# Reading a nanobody interface on S100-B

The surface of protein S100-B that this nanobody covers is built from helices and adjoining loops, with aromatic and aliphatic side chains bordered by charged ones.

Target sequence: MSELEKAMIAIIEAFHQYSGKEGDKHKLKKSELKELINNELSHFLGEIKDQETVDKVMEALDCDGDAECDFQEFVAFIAMVTAACHEFFEQE

Starting nanobody sequence: QLQLVESGGGLVQAGGSMRLSCAASGTGLLLVAGWHRQAPGKQRELVAGIRGDRTDYDDSVKGRFTISRDNTKNTVYLQMNSLKVEDTAVYYCAALFITGGLRIFWGQGTQVTVSS

Computed backbone of the complex, before any changes:
Amino acid sequence: MSELEKAMIAIIEAFHQYSGKEGDKHKLKKSELKELINNELSHFLGEIKDQETVDKVMEALDCDGDAECDFQEFVAFIAMVTAACHEFFEQE
Amino acid sequence: QLQLVESGGGLVQAGGSMRLSCAASGTGLLLVAGWHRQAPGKQRELVAGIRGDRTDYDDSVKGRFTISRDNTKNTVYLQMNSLKVEDTAVYYCAALFITGGLRIFWGQGTQVTVSS
């Protein structure tokens, strides 16, 4: 298994680790998304403490307006974070 | 359309202070922001970043520069104290915004010149 394939599996595992804590294990609630970001992405995004930031991140991801994040929306979020971090931290 | 506009650059004597501002036109929530600089003949380098409550600084500016932001104005600031000739560069603002998606934006740059 390549390093890229391992990274893809890690994305899948992270989603299920946090989405499986409450109710519908196929979707992330705001609290689960906040926990995922703070535990798994804090190096890139910093710790998110305020509810307004969590609400805005969920609104940006929640294409169908159900206030939860499915796996496809989560993958899009990871892609956007990855692209932004690549550009933002890139040395010329 | 969202744009980042830097201001506050110029000429300053060594030991002096200067504050750079970076304002976003439009609506959205600033998630991550930072300042980069590029001196003549050098690579562009990250000077300071702000992510949530976390601030990060290049070692060459720690204790002298302070990054901050005002989310009600979508504005990021860089307070530069105890300036050195080595701080002379074009300073660029960069930010990740939530505006119907996650997008990164760059400013056009502002010159800071520190004279001895």

Every structure here, and every verdict on binding, comes from computation rather than measurement. Residues are numbered sequentially along each chain, not by an antibody scheme.

In the starting model, binder V32, H36, L46, A94 and I104 gather around target F88. The binder's CDR3 loop also reaches target V57, F77 and M80, while D53 in CDR2 forms a salt bridge with target K49. Each candidate is made from, and compared with, the working design, meaning the best so far.

## Candidate 1

Q: Is I104D a neutral change as far as binding goes?

A: No, it is predicted to be detrimental. In CDR3, I104 rests against target E87 and F88, and the variant has no reliable pose. Aspartate plausibly costs a nonpolar contact while bringing negative charge near that glutamate. I104 stays.

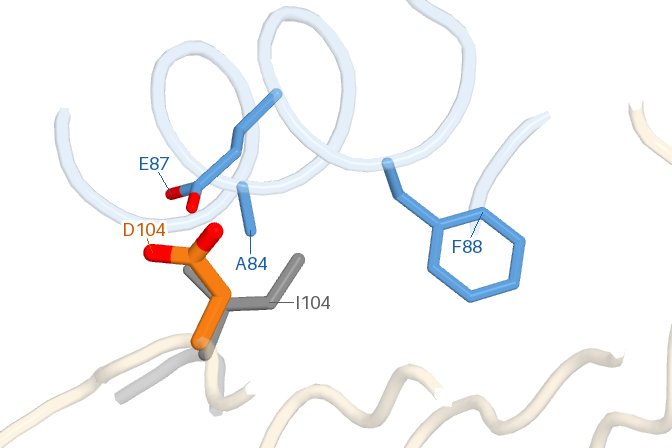
I104D overlaid on the earlier pose, with the old side chain gray, the new one orange and target A84, E87 and F88 blue. Here and below, any dashes link polar atoms that lie close in one sampled model; the text follows the consensus of the predictions, so the two can differ.

## Candidate 2

Q: Would you keep the G101F variant or drop it?

A: Either way; predicted binding hardly shifts. G101 in CDR3 only grazes target A60, and phenylalanine finds no lasting partner. Binder L29 and R54 pick up contacts with target T53 and H43, respectively, without evident benefit. The working design retains glycine.

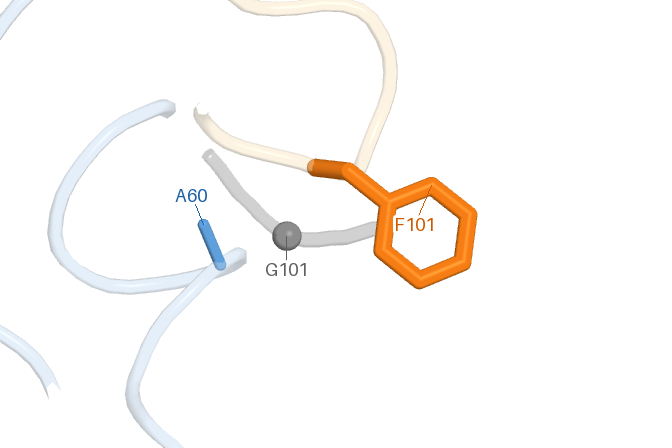
G101F beside target A60.

## Candidate 3

Q: Does the V32Y variant bind the target more tightly than the working design?

A: No; predicted binding is weaker. V32 in CDR1 sits against target L45 and F88, whereas the tyrosine variant cannot be placed with confidence. The space may be too tight for a large ring, and valine stays.

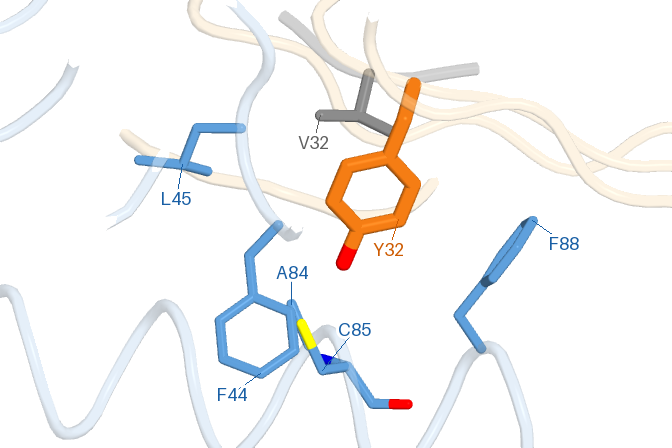
V32Y among target F44, L45, A84, C85 and F88.

## Candidate 4

Q: Does R51F weaken or strengthen binding to the target?

A: It weakens it in the prediction. R51 in CDR2 hydrogen-bonds to the backbone of target H43 and lies against F44, L45 and F89. Phenylalanine cannot supply that bond, but with no dependable pose the cause is uncertain. The substitution is dropped.

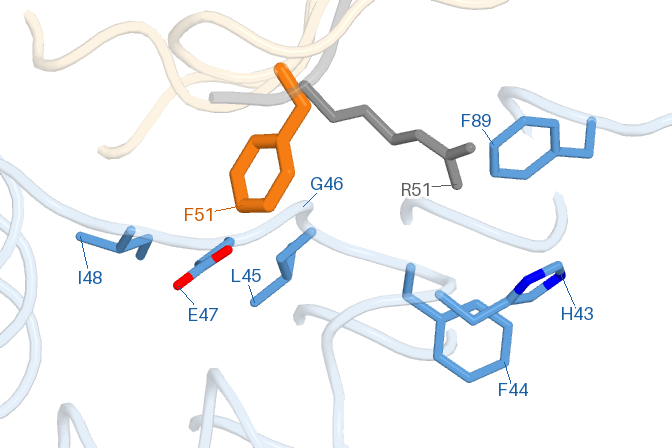
R51F overlaid on the earlier pose, near target H43, F44, L45 and F89.

## Candidate 5

Q: Is L102I together with I104P a neutral change for binding?

A: Yes, it is predicted to be about neutral. In CDR3, I102 keeps leucine's contact with target F77 but loses M80, while P104 keeps target E87 and trades F88 for A84. Both sites remain nonpolar, which may explain the tolerance. The pair is not carried forward.

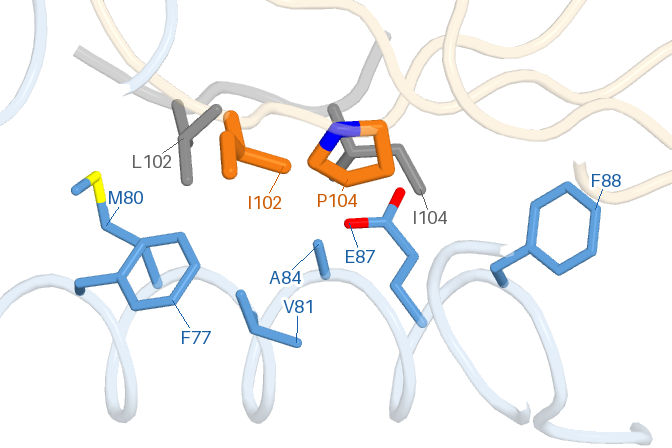
L102I and I104P with target F77, M80, A84, E87 and F88.

## Candidate 6

Q: Would you keep L102F or drop it?

A: Either way; computed binding is about the same. Leucine touches target F77 and M80, and phenylalanine extends that reach to V57, A60 and L61. The site appears to accommodate a ring, but wider contact need not mean a better design. L102 stays.

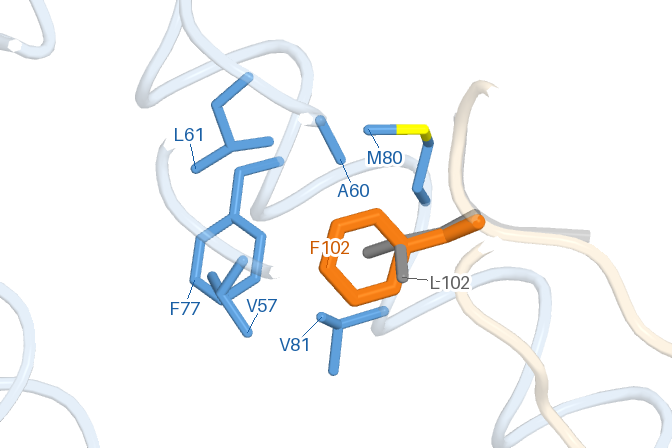
L102F among target V57, A60, L61, F77 and M80.

## Candidate 7

Q: Does the G101V variant bind more tightly than the working design?

A: No, predicted binding is essentially unchanged. Valine, like glycine, only brushes target A60, although binder L29 gains contact with target T53. Taken with G101F, this suggests that a side chain here has little to grip. Glycine remains.

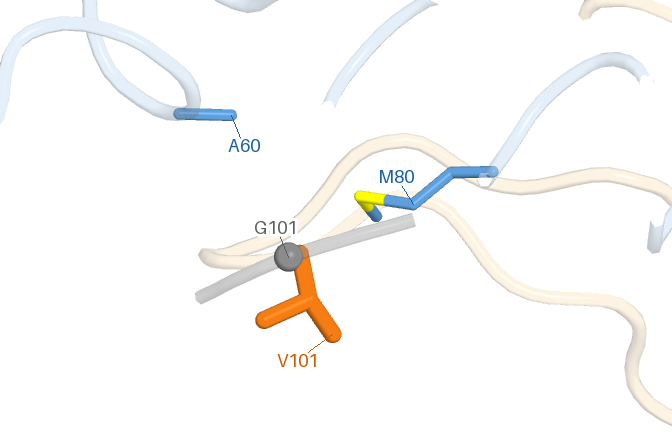
G101V near target A60 and M80.

## Candidate 8

Q: Do V32A and I104D together weaken or strengthen binding?

A: They are predicted to weaken it. Binder V32 and I104 both lean on target F88, also touching L45 and E87 respectively, and no trustworthy pose emerges once they are replaced. I104D is unfavorable alone, so the effect of V32A cannot be separated out. Both are dropped.

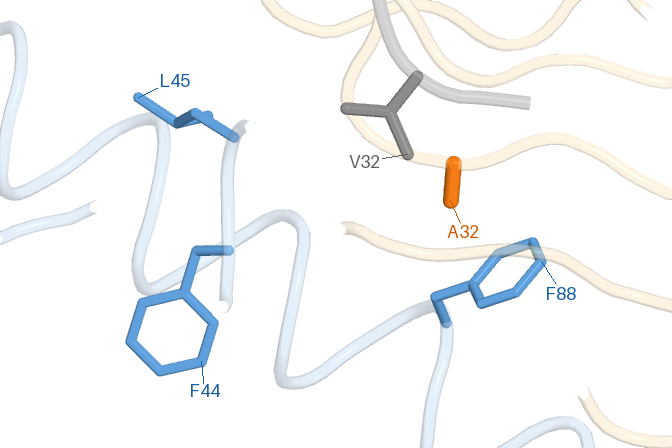
V32A with target F44, L45 and F88.

## Candidate 9

Q: Is R51V neutral as far as binding goes?

A: No, it is computed to be detrimental. Valine has neither arginine's reach across target F44, L45 and F89 nor a group to bond with the H43 backbone. The variant's placement is uncertain, so contacts cannot show whether either matters. The working design is unchanged.

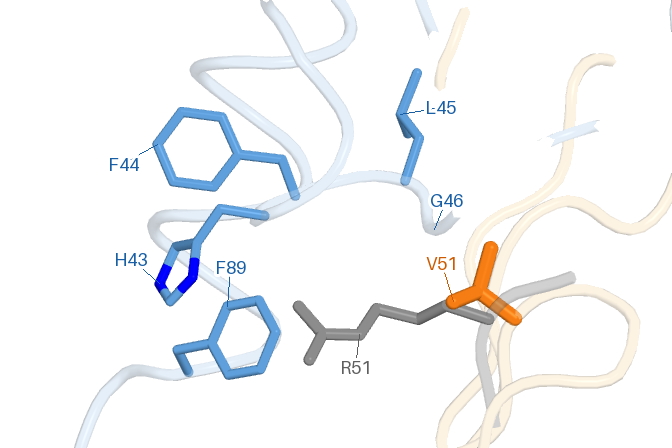
R51V overlaid on the earlier pose, near target H43, F44, L45 and F89.

## Candidate 10

Q: Would you keep or drop a variant carrying R51P and L102I?

A: Keep it; predicted binding improves, and both substitutions enter the working design. P51 gives up arginine's hydrogen bond and only skims target H43 through G46, while I102 holds target F77 but loses M80. Elsewhere, binder L29, R54 and L96 gain contacts with target T53, H43 and F88, respectively.

Proline restricts the backbone and might shape CDR2 in a way that phenylalanine and valine do not. Neither substitution is tested alone, however, so the credit belongs to the pair.

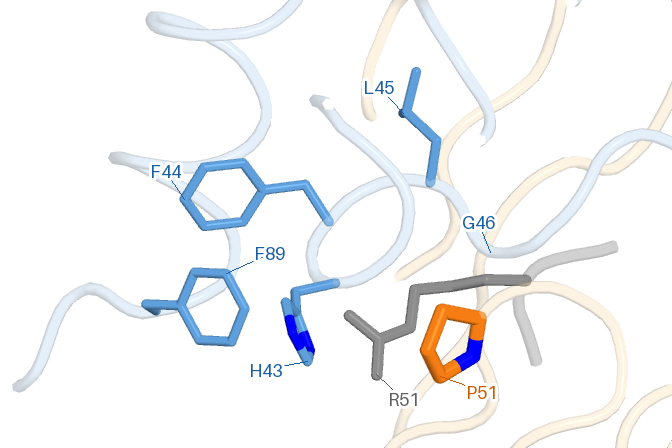
R51P beside target H43, F44, L45, G46 and F89.

## Candidate 11

Q: With G34Y and L96R, does the nanobody bind more tightly than the working design?

A: No; modelled binding is weaker. In CDR1, Y34 presses on target F88, which glycine scarcely reaches. In CDR3, R96 exchanges leucine's contacts with target A84 and F88 for a salt bridge to E87. The pose also changes, perhaps because the larger side chains crowd the interface. Neither is kept.

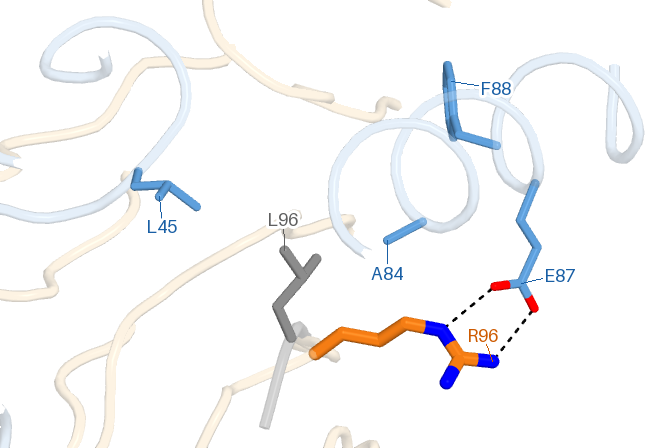
L96R with target L45, A84, E87 and F88.

## Candidate 12

Q: Do L29Y and I104A weaken or strengthen binding?

A: They strengthen it in the prediction, and both are carried forward. In CDR1, Y29 retains leucine's contacts with target T53 and K56, adds E52 and hydrogen-bonds to T53. A ring bearing a hydroxyl seems well suited to this polar patch.

A104 keeps target E87 and touches A84 in place of F88. Binder W106 now lies against F88 and bonds to the backbone of E87 instead of its side chain, while binder I102 reaches target M80. Either substitution, or both, could account for the gain.

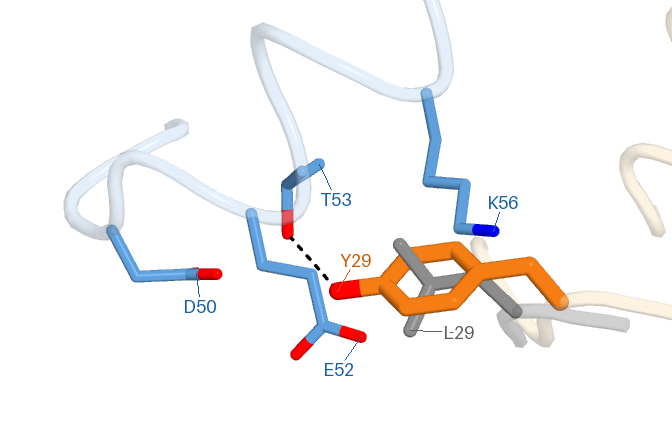
L29Y beside target D50, E52, T53 and K56.

## Candidate 13

Q: Is P51L with A95E a neutral change?

A: No, it is predicted to be strongly detrimental. Binder P51 lightly touches target F44, L45 and G46, and A95 in CDR3 grazes target F88; the variant has no credible pose. Losing proline's constraint or adding charge near an aromatic patch could be responsible, but such faint contacts do not settle it. Both are dropped.

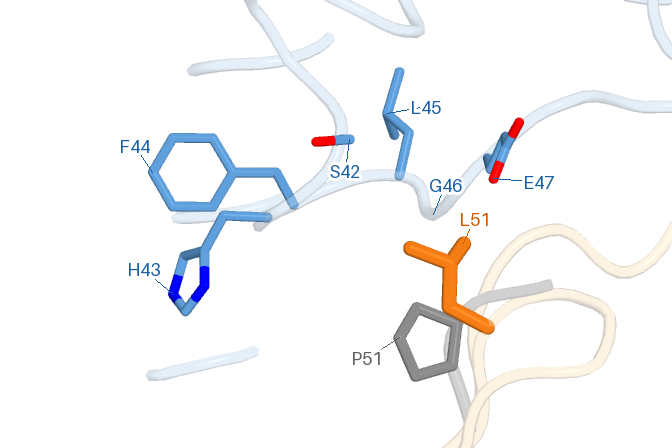
P51L overlaid on the earlier pose, along target S42 through E47.

## Candidate 14

Q: Would you keep L96I or drop it?

A: Keep it; computed binding improves, and I96 joins the working design. Both isomers contact target A84 and F88, while binder P51 now settles against target L45. Isoleucine branches closer to the backbone and may fit this nonpolar spot more snugly, though the contacts explain little of the gain.

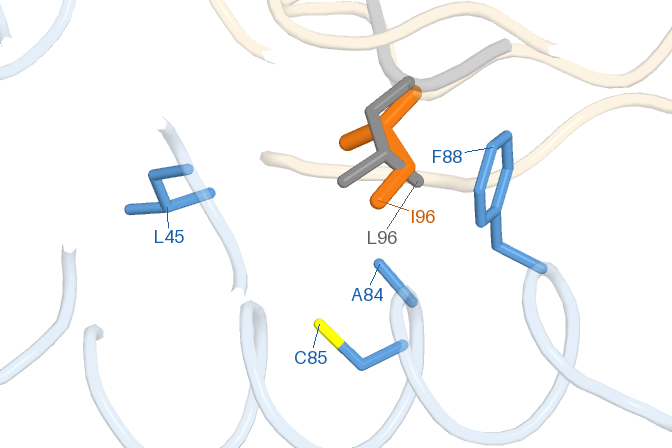
L96I among target L45, A84, C85 and F88.

## Candidate 15

Q: Does a variant with Y29R and L31Y bind more tightly than the working design?

A: No; predicted binding is far weaker. Binder Y29 by now hydrogen-bonds to target D50 and T53 and lies along E52 and K56, while L31, also in CDR1, just reaches target T53 and V57. The variant cannot be positioned reliably. Loss of the tyrosine's bonds or crowding at position 31 might explain this, and neither substitution is kept.

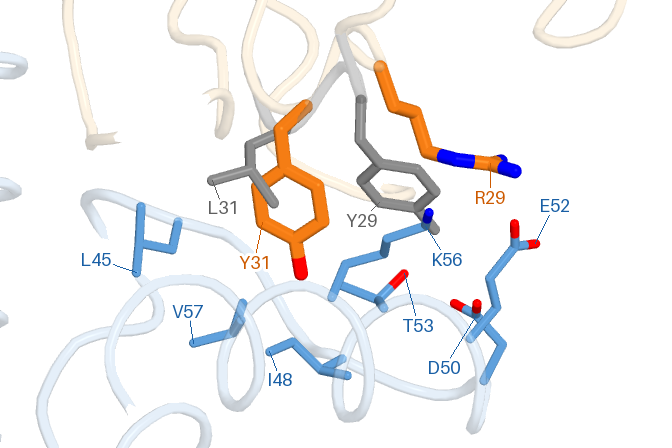
Y29R and L31Y overlaid on the earlier pose, near target D50, E52, T53, K56 and V57.

## Candidate 16

Q: Does A104V weaken or strengthen binding?

A: It is expected to weaken it. Valine keeps alanine's contacts with target A84 and E87 and adds F88. However, binder W106 loses F88, and its hydrogen bond moves from the backbone of E87 back to the side chain, as with isoleucine at 104. A branched neighbor seems to obstruct the tryptophan, and alanine stays.

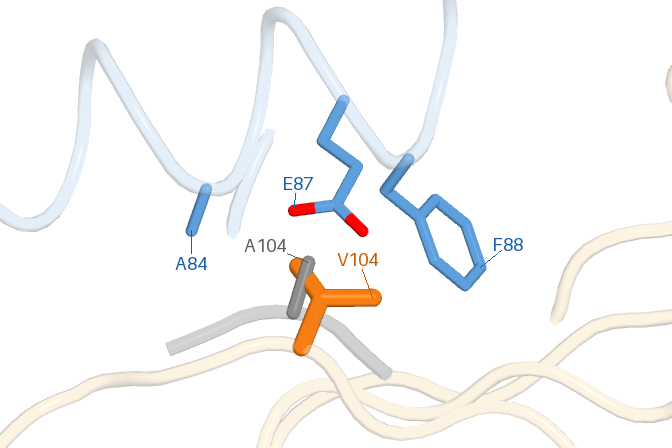
A104V with target A84, E87 and F88.

## Candidate 17

Q: Are G52I and A95T together neutral for binding?

A: No, they are predicted to be detrimental. G52 in CDR2 skims target L45 and G46, whereas isoleucine sits against L45, F88 and F89. T95, like alanine, hardly meets target F88. Meanwhile binder D53 loses its salt bridge to target K49, and binder R54 its hydrogen bonds to the backbone of target S42 and H43. These polar losses may outweigh the added packing, and the pair is dropped.

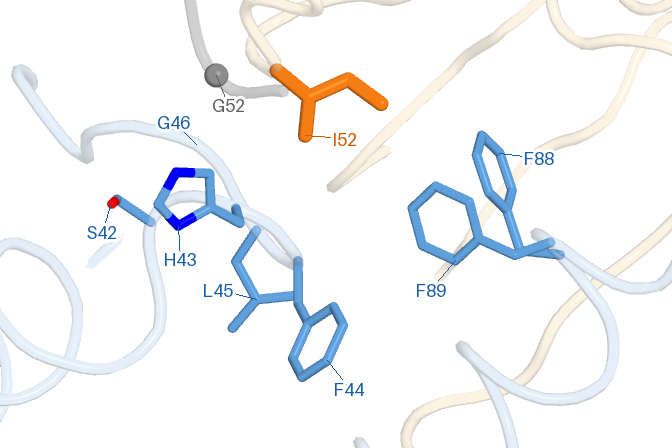
G52I with the old binder overlaid on the new pose, near target S42, H43, L45, F88 and F89.

## What S100-B wants from a binder

The best design is candidate 14, which carries L29Y, R51P, L96I, L102I and I104A. Its predicted binding is far better than that of the start, and its interface is modelled with confidence.

Final sequence: QLQLVESGGGLVQAGGSMRLSCAASGTGYLLVAGWHRQAPGKQRELVAGIPGDRTDYDDSVKGRFTISRDNTKNTVYLQMNSLKVEDTAVYYCAAIFITGGIRAFWGQGTQVTVSS

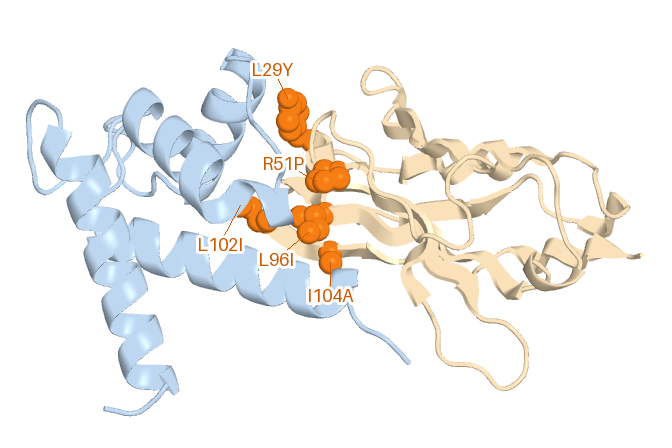
The final complex, with the target pale blue, the binder pale orange and side chains that differ from the start as orange spheres.

The predictions favor compact nonpolar side chains around target F88: binder V32, A94 and I96. A small alanine at 104 appears to let W106 join them. Binder I98 and I102 extend the cover to target V57, F77 and M80, and position 102 tolerates several hydrophobic shapes.

At the polar edges, the favored design uses Y29 to bond with target D50 and T53, D53 to pair with target K49, and R54 and H36 to bond with the target backbone. Proline is the favored residue at binder position 51, although it and Y29 are each assessed only alongside another substitution.

The predictions disfavor tyrosine at binder position 32, aspartate or valine at 104, and phenylalanine or valine at 51, and they show no benefit from bulk at 101. Added packing appears unhelpful when it costs neighboring residues their own contacts.